Side-chain swaps in a minibinder against a ParB/Sulfiredoxin domain protein

Target, a ParB/Sulfiredoxin domain-containing protein from the Parcubacteria group: MENLEFIKSLTQEEVFETWRKGEENIEHWKTFWESKGYKSWEEWRRTTHKTLFEKPLKWGLYTVSDPLITIPEWRGGMFHSWNKWFYVNFPEKPPKLKDLLTHPGVQNHWYVREIAHNFKDVETTLMATRLLNDTINIAEGIHRACAITLMAHEKINLNAKILVMLADWPNQEPPKLGNWDNK

Starting binder, 72 residues: MTMEEIAEEIIEYFYKKAKEQDEELTMDFLNASIYEYSVENGLDLSTKDYQELSDFVRENIKKYFGSPLYDS

The predicted pose of the binder on its target:
């Protein structure tokens, strides 16, 4: 396992709880999902990530040992919006994060840059899938993953512990995330 | 044109595109729109100038839409 140190197995409920604790009370996300008419964070995220949670998967929690080396080699998630706006000119979709960073809209993305230049968390947890070909694709935390990739590019020190909740995904193609069914 | 004037044109471009394509007014879509505008108009900006432009867009979009865009 390339720079991943196994901590423990997770149930899908534990994955969801960990994600909820890290995101449910973030004001800008709450403003967003309320504006879309969702009644709770859970309703929102069970909708956006339905393909990931509708069937049981094998989950593990890992430490990413060298995140500035490791994470840029991971691939983006197959988010409907990112596929539409940021992946269009890449030969492989989703691209590797280091390649995605060459897109000026990603490299200069103000939220990505805000995270990269003001990375204050002592610890943060990402979510990803390991595909049948052993590639790793982001499932949650694309802005943080891009920010870590940007930090590697700009040689900014990362002092935070980076964890990943990693699912064994049963296909060669990553799960489709977001509003692919939204007309 | 100044960076501020370019930023105002980008905001108009973004709003027009959102309406025409029935798109949500999100941070990701706004950042994509800055890029698309720059390509369409042949803006060959350094990374620093691009970031300055992005900052002017960010500040001016708050005047038009308030906070919801920046919180998504």
């Amino acid at each position: 396992m390339e720079n991943l140190e196994f901590i423990k197995s997770l149930t899908q409920e534990e994955v969801f709880e960990t994600w909820r604790k890290g995101e449910e009370n973030i004001e800008h996300w709450k403003t967003f999902w309320e504006s879309k008419g969702y009644k709770s964070w859970e309703e929102w995220r069970r909708t956006t990530h339905k393909t990931l949670f509708e069937k049981p998967l094998k989950w593990g929690l890992y430490t990413v040992s060298d995140p500035l080396i490791t994470i840029p080699e991971w691939r983006g998630g197959m988010f409907h919006s990112w596929n539409k706006w940021f992946y269009v000119n890449f030969p492989e979709k989703p691209p590797k994060l280091k390649d995605l960073l060459t897109h000026p809209g990603v490299q200069n993305h103000w939220y990505v840059r805000e995270i990269a230049h003001n990375f204050k968390d002592v610890e943060t947890t990402l979510m990803a899938t390991r595909l049948l070909n052993d590639t790793i694709n982001i499932a949650e935390g694309i802005h943080r993953a891009c920010a870590i990739t940007l930090m590697a590019h700009e040689k900014i020190n990362l002092n935070a512990k980076i964890l990943v909740m990693l699912a064994d995904w049963p296909n060669q193609e990553p799960p489709k995330l977001g509003n692919w069914d939204n007309k | 044109m100044t960076m501020e004037e370019i930023a105002e044109e980008i905001i108009e471009y973004f709003y027009k595109k959102a309406k025409e394509q029935d798109e949500e007014l999100t941070m990701d879509f706004l950042n994509a729109s800055i890029y698309e505008y720059s390509v369409e108009n042949g803006l060959d900006l350094s990374t620093k100038d691009y970031q300055e432009l992005s900052d002017f867009v960010r500040e001016n979009i708050k005047k038009y839409f308030g906070s919801p865009l920046y919180d998504s």

The site is rich in aromatics, with target W82, W85 and F86 beside a stretch running from H103 to R113. The binder meets it with helices 2 and 3 and nearby loops. Every structure here, and every gain, loss or tie, is computed rather than measured. Each variant is compared with the parent sequence, the best design up to that point.

1. Per the model, A32->Q probably impairs recognition of the target. In helix 2, glutamine rests on target W85 and F86 as alanine does, but a polar amide may suit those rings poorly. Binder N31 and Q51 also lose hydrogen bonds, although T47 gains one. The parent stays.

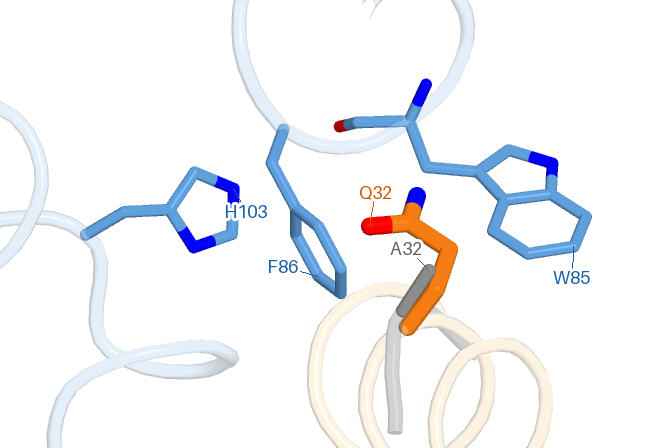
A32->Q beside target W85, F86 and H103, with the old side chain gray, the new one orange and target residues blue. Only one of the repeated predictions is pictured each time, with dashes for its possible hydrogen bonds; some don't hold up in repeat predictions, and the text doesn't count them.

2. Against the parent, E23->F + N31->H + Q51->D is predicted to give a poorer binder. Loop residue F23 trades a salt bridge with target K84 for packing on H80, K84 and W85. H31 keeps the hydrogen bond to the target W110 backbone, while the shorter D51, in helix 3, loses target N108 and R113. The added packing may not repay the lost polar contacts.

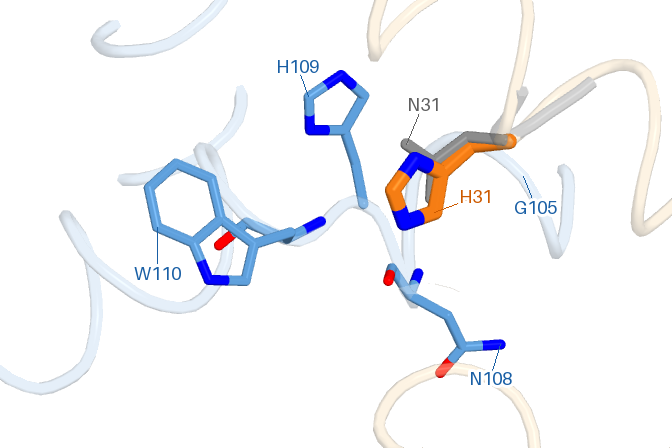
N31->H with target G105, N108, H109 and W110.

3. Predicted affinity after E23->Q + F29->N + P68->V: about unchanged. Neutral Q23 gives up the salt bridge to target K84 and lies against W85. N29 still touches that tryptophan and adds a hydrogen bond to it, while position 68 stays clear of the target. Gains and losses may cancel, and the parent is retained.

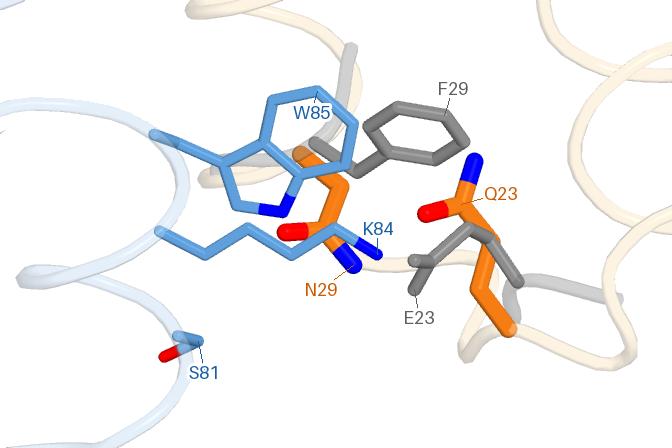
E23->Q + F29->N near target S81, K84 and W85.

4. In the model, E23->D + N31->L + Y35->E probably impairs recognition severely. No reliable pose emerges, so only the old contacts offer clues. Leucine cannot repeat the hydrogen bond from binder N31 to the target W110 backbone, and glutamate puts a charge where the Y35 ring covers target H103 and P104. Either could matter, as could shortening E23.

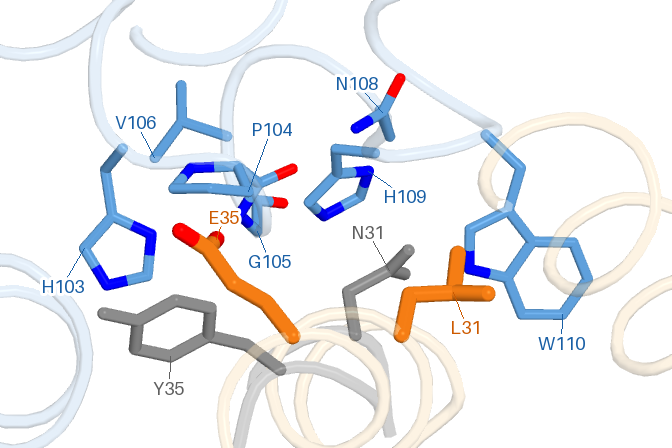
N31->L + Y35->E laid onto the parent's pose, near target H103, P104, H109 and W110.

5. D28->E + N31->E + S54->I + D71->N is predicted to make a far poorer binder. Again the placement is uncertain. In the parent, binder D28 hydrogen-bonds to target W82, H109 and H143. Lengthening it and adding a second acid one turn away could upset that network, though four swaps leave the cause open.

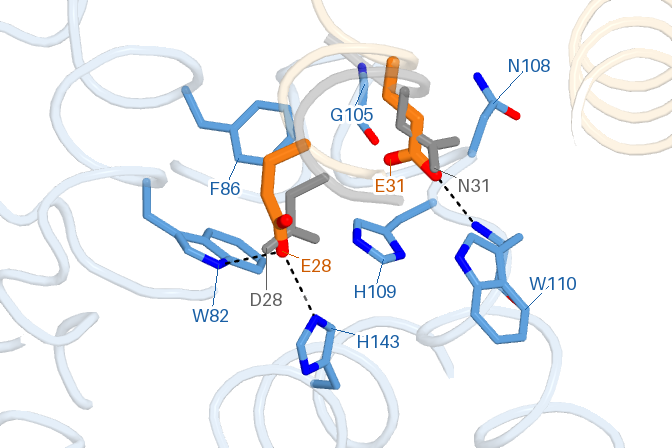
D28->E + N31->E among target W82, H109, W110 and H143.

6. Expected affinity after T26->I + A32->S + Q51->L: reduced. L51 still lies against target R113 but cannot form glutamine's hydrogen bonds to it and N108. S32 brings a hydroxyl to target W85 and F86, and I26, in the loop, makes no lasting contact. The missing bonds and the polarity at 32 are both plausible costs.

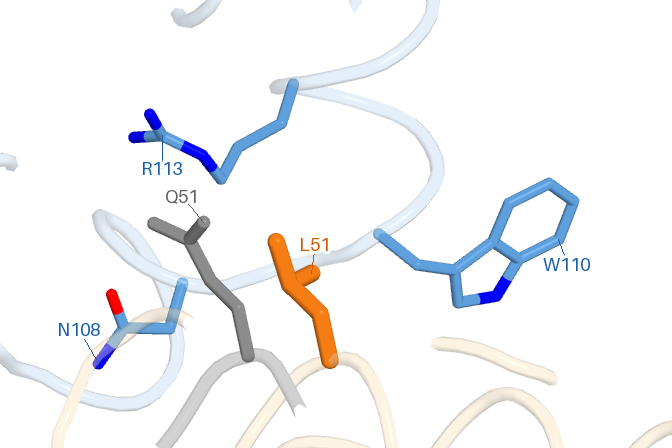
Q51->L with target N108, W110 and R113.

7. Per the model, D71->I probably leaves recognition intact. In the binder's tail, aspartate touches only target H28, whereas isoleucine also reaches W29 and Y111. A hydrophobic side chain seems suited to these rings, yet the wider contact brings no clear benefit, and the swap is not kept.

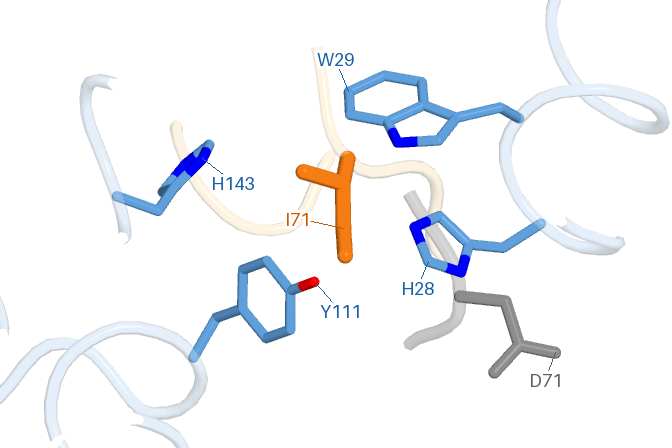
D71->I by target H28, W29 and Y111, with the old binder laid onto the new pose.

8. Y35->I is predicted to leave the binder much weaker than the parent. Tyrosine spans target H103 and P104, while isoleucine touches P104 and G105 and loses the histidine. Binder Q51 also drops its hydrogen bond to target N108. This lone swap suggests that the position needs a ring's reach and flat face.

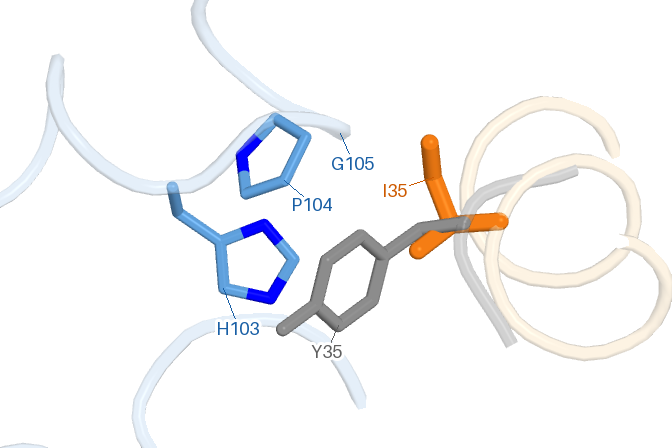
Y35->I against target H103, P104 and G105.

9. Computed affinity after E24->D + T26->I + A32->D + S72->V: sharply reduced. D24 preserves the loop's salt bridge to target K36, I26 meets target W85, and V72 meets target W29 and F32. The likeliest liability is D32, which presses a charge against target W85 and F86, but it is not tested alone.

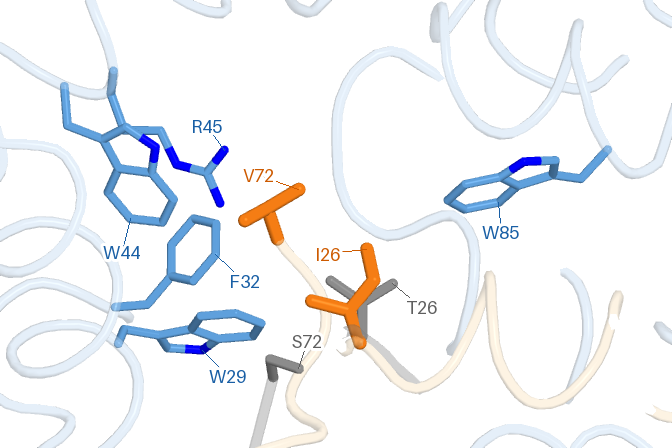
S72->V + T26->I with target W29, F32 and W85, the old binder laid onto the new pose.

10. According to the model, D28->L probably does heavy damage to recognition. The variant has no dependable pose. Leucine is close to aspartate in size but cannot hydrogen-bond to target W82, H109 or H143. Despite its aromatic surroundings, this position appears to need a precisely placed polar group.

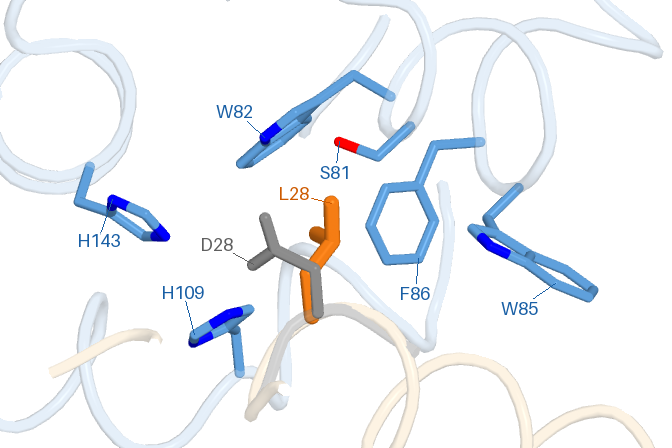
D28->L among target W82, W85, H109 and H143.

11. Against the parent, Q21->E + N31->S + R58->L + S72->V is predicted to give a better binder. E21, in helix 1, gains a salt bridge to target K84. The smaller S31 hydrogen-bonds to the backbone of target G105 in place of W110. L58 stays on target W110 without arginine's salt bridge to E114, and V72 settles onto target W29, which serine only grazes. No swap can be singled out, and all four enter the parent sequence.

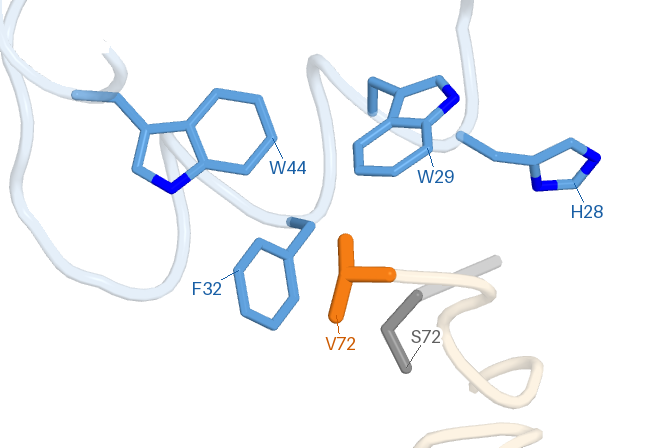
S72->V beside target H28, W29 and F32.

12. Predicted affinity after E24->D + A32->L + D71->I: improved. D24 keeps the salt bridge to target K36, and L32 offers target W85 and F86 more nonpolar surface than alanine. I71 packs against target H28 and Y111, its backbone hydrogen-bonding to W29. Binder E21 loses its salt bridge. Hydrophobic contact may explain the gain, although D71->I alone is neutral in variant 7. All three swaps are carried forward.

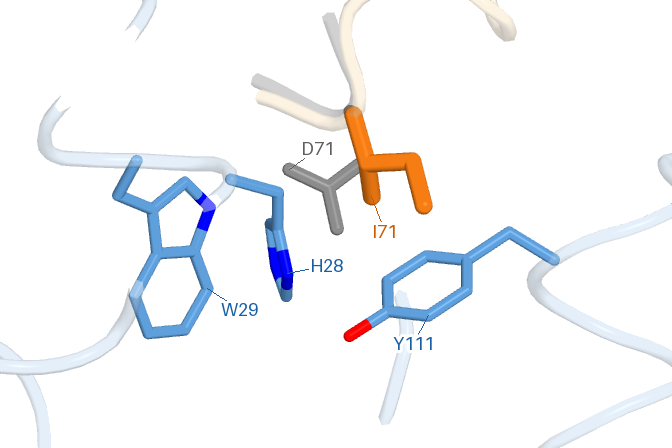
D71->I with target H28, W29 and Y111.

13. Per the model, L32->G probably leaves recognition about the same. Glycine hardly reaches target W85 and F86, but binder K17 now meets W85, D28 shifts from W85 to F86, and E21 regains target K84. These adjustments may compensate, so bulk at 32 seems dispensable. The parent keeps leucine.

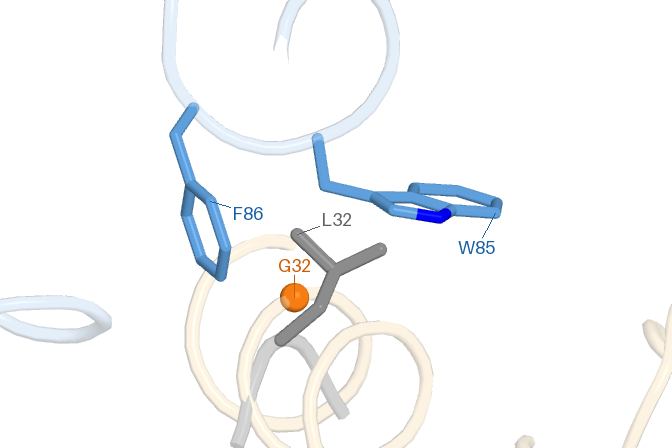
L32->G next to target W85 and F86.

14. D55->N is predicted to make a stronger binder than the parent. In helix 3, aspartate only brushes target W110, whereas asparagine hydrogen-bonds to it. Binder I71 also gains contact with that tryptophan, while Q51 leaves target R113. A neutral amide is probably easier than a charge to seat beside the indole ring. N55 joins the parent sequence.

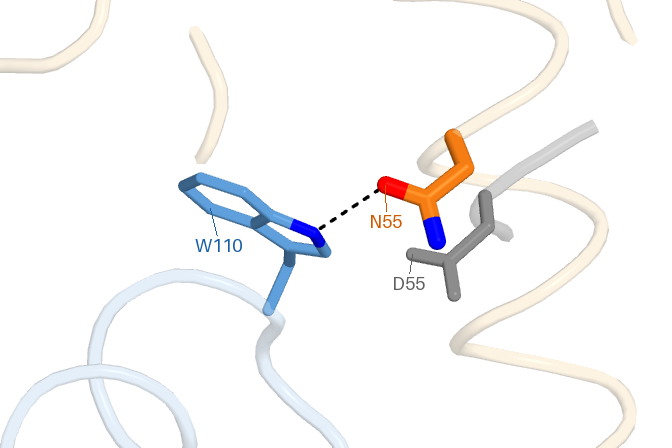
D55->N at target W110, with the old binder laid onto the new pose.

15. Expected affinity after D24->Y + M27->I + L32->Y + N55->Q: essentially unchanged. Y24 stays on target F32 and K36 without the salt bridge, and I27 adds target Y111 to methionine's contacts with H109 and W110. Y32 covers the same rings as leucine, and Q55 retains the bond to target W110. Largely conserved contacts may explain the tie, and the parent stands.

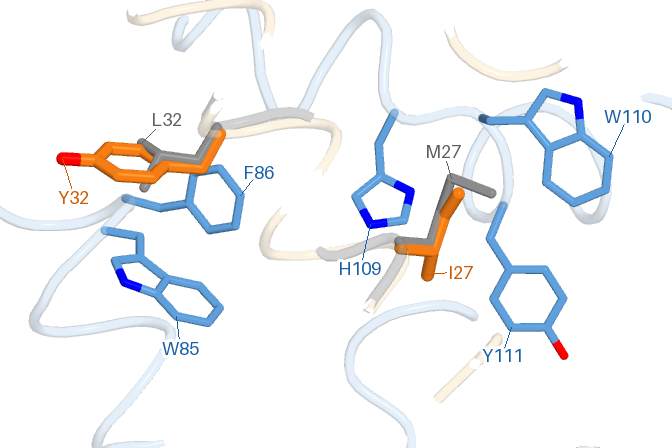
M27->I + L32->Y with target W85, F86, H109, W110 and Y111.

16. In the model, S31->T + L32->V + Y70->F probably weakens recognition greatly. T31 touches target F86 but loses serine's hydrogen bond to the G105 backbone. V32 stays on target W85 and F86, and F70, lacking a hydroxyl, loses target S35. Binder T47 and Q51 both lose their bonds to target N108. Adjacent beta-branched residues may fit helix 2 poorly, though the swaps are not separated.

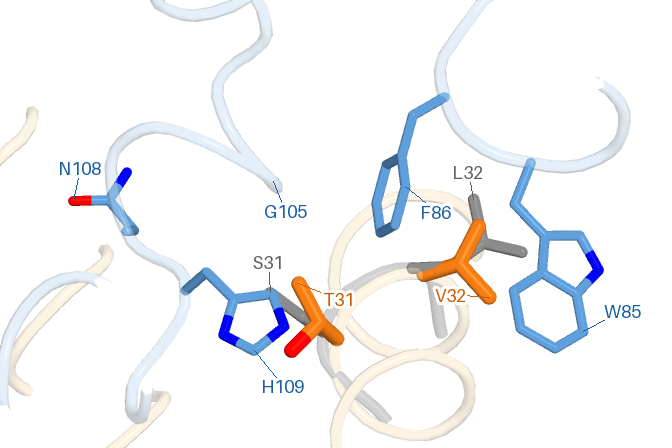
S31->T + L32->V near target W85, F86, G105 and H109.

The best design is variant 14, which has a confidently modelled interface and is predicted to bind far better than the start. It carries Q21->E + E24->D + N31->S + A32->L + D55->N + R58->L + D71->I + S72->V.

Final sequence: MTMEEIAEEIIEYFYKKAKEEDEDLTMDFLSLSIYEYSVENGLDLSTKDYQELSNFVLENIKKYFGSPLYIV

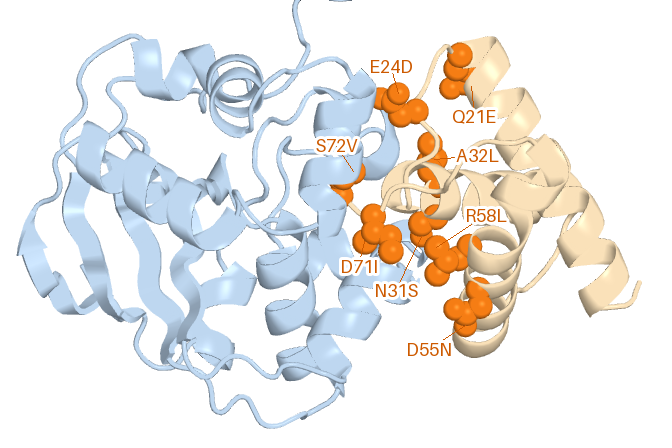
The final complex, with the target pale blue, the binder pale orange and side chains that differ from the start as orange spheres.

The predictions favor two helix 2 anchors: D28, hydrogen-bonded to target W82, H109 and H143, and an aromatic Y35 over target H103 and P104. An aliphatic replacement at either is very costly. Between them, small polar S31 fits against the target G105 backbone, while histidine, leucine, glutamate and threonine there appear only in poorer, multi-swap variants. Position 32, facing target W85 and F86, accommodates glycine, alanine, leucine or tyrosine. Glutamine is disfavored there, and serine, aspartate and valine are suspect.

Around target W110, the predictions favor a neutral amide at binder 55, accompanied by nonpolar residues at 27 and 58. Variants that remove the amide at 51, near target N108, fare worse, though other swaps come with them. The tail's Y70, I71 and V72 cover target H28, W29, F32 and Y111, but extra contact there does not guarantee a gain. The salt bridges from binder 23 and 24 to target K84 and K36 look more replaceable than the anchors. The main things to avoid are disturbing D28 or Y35 and placing an acid at 32 or 55, against the target's aromatic rings.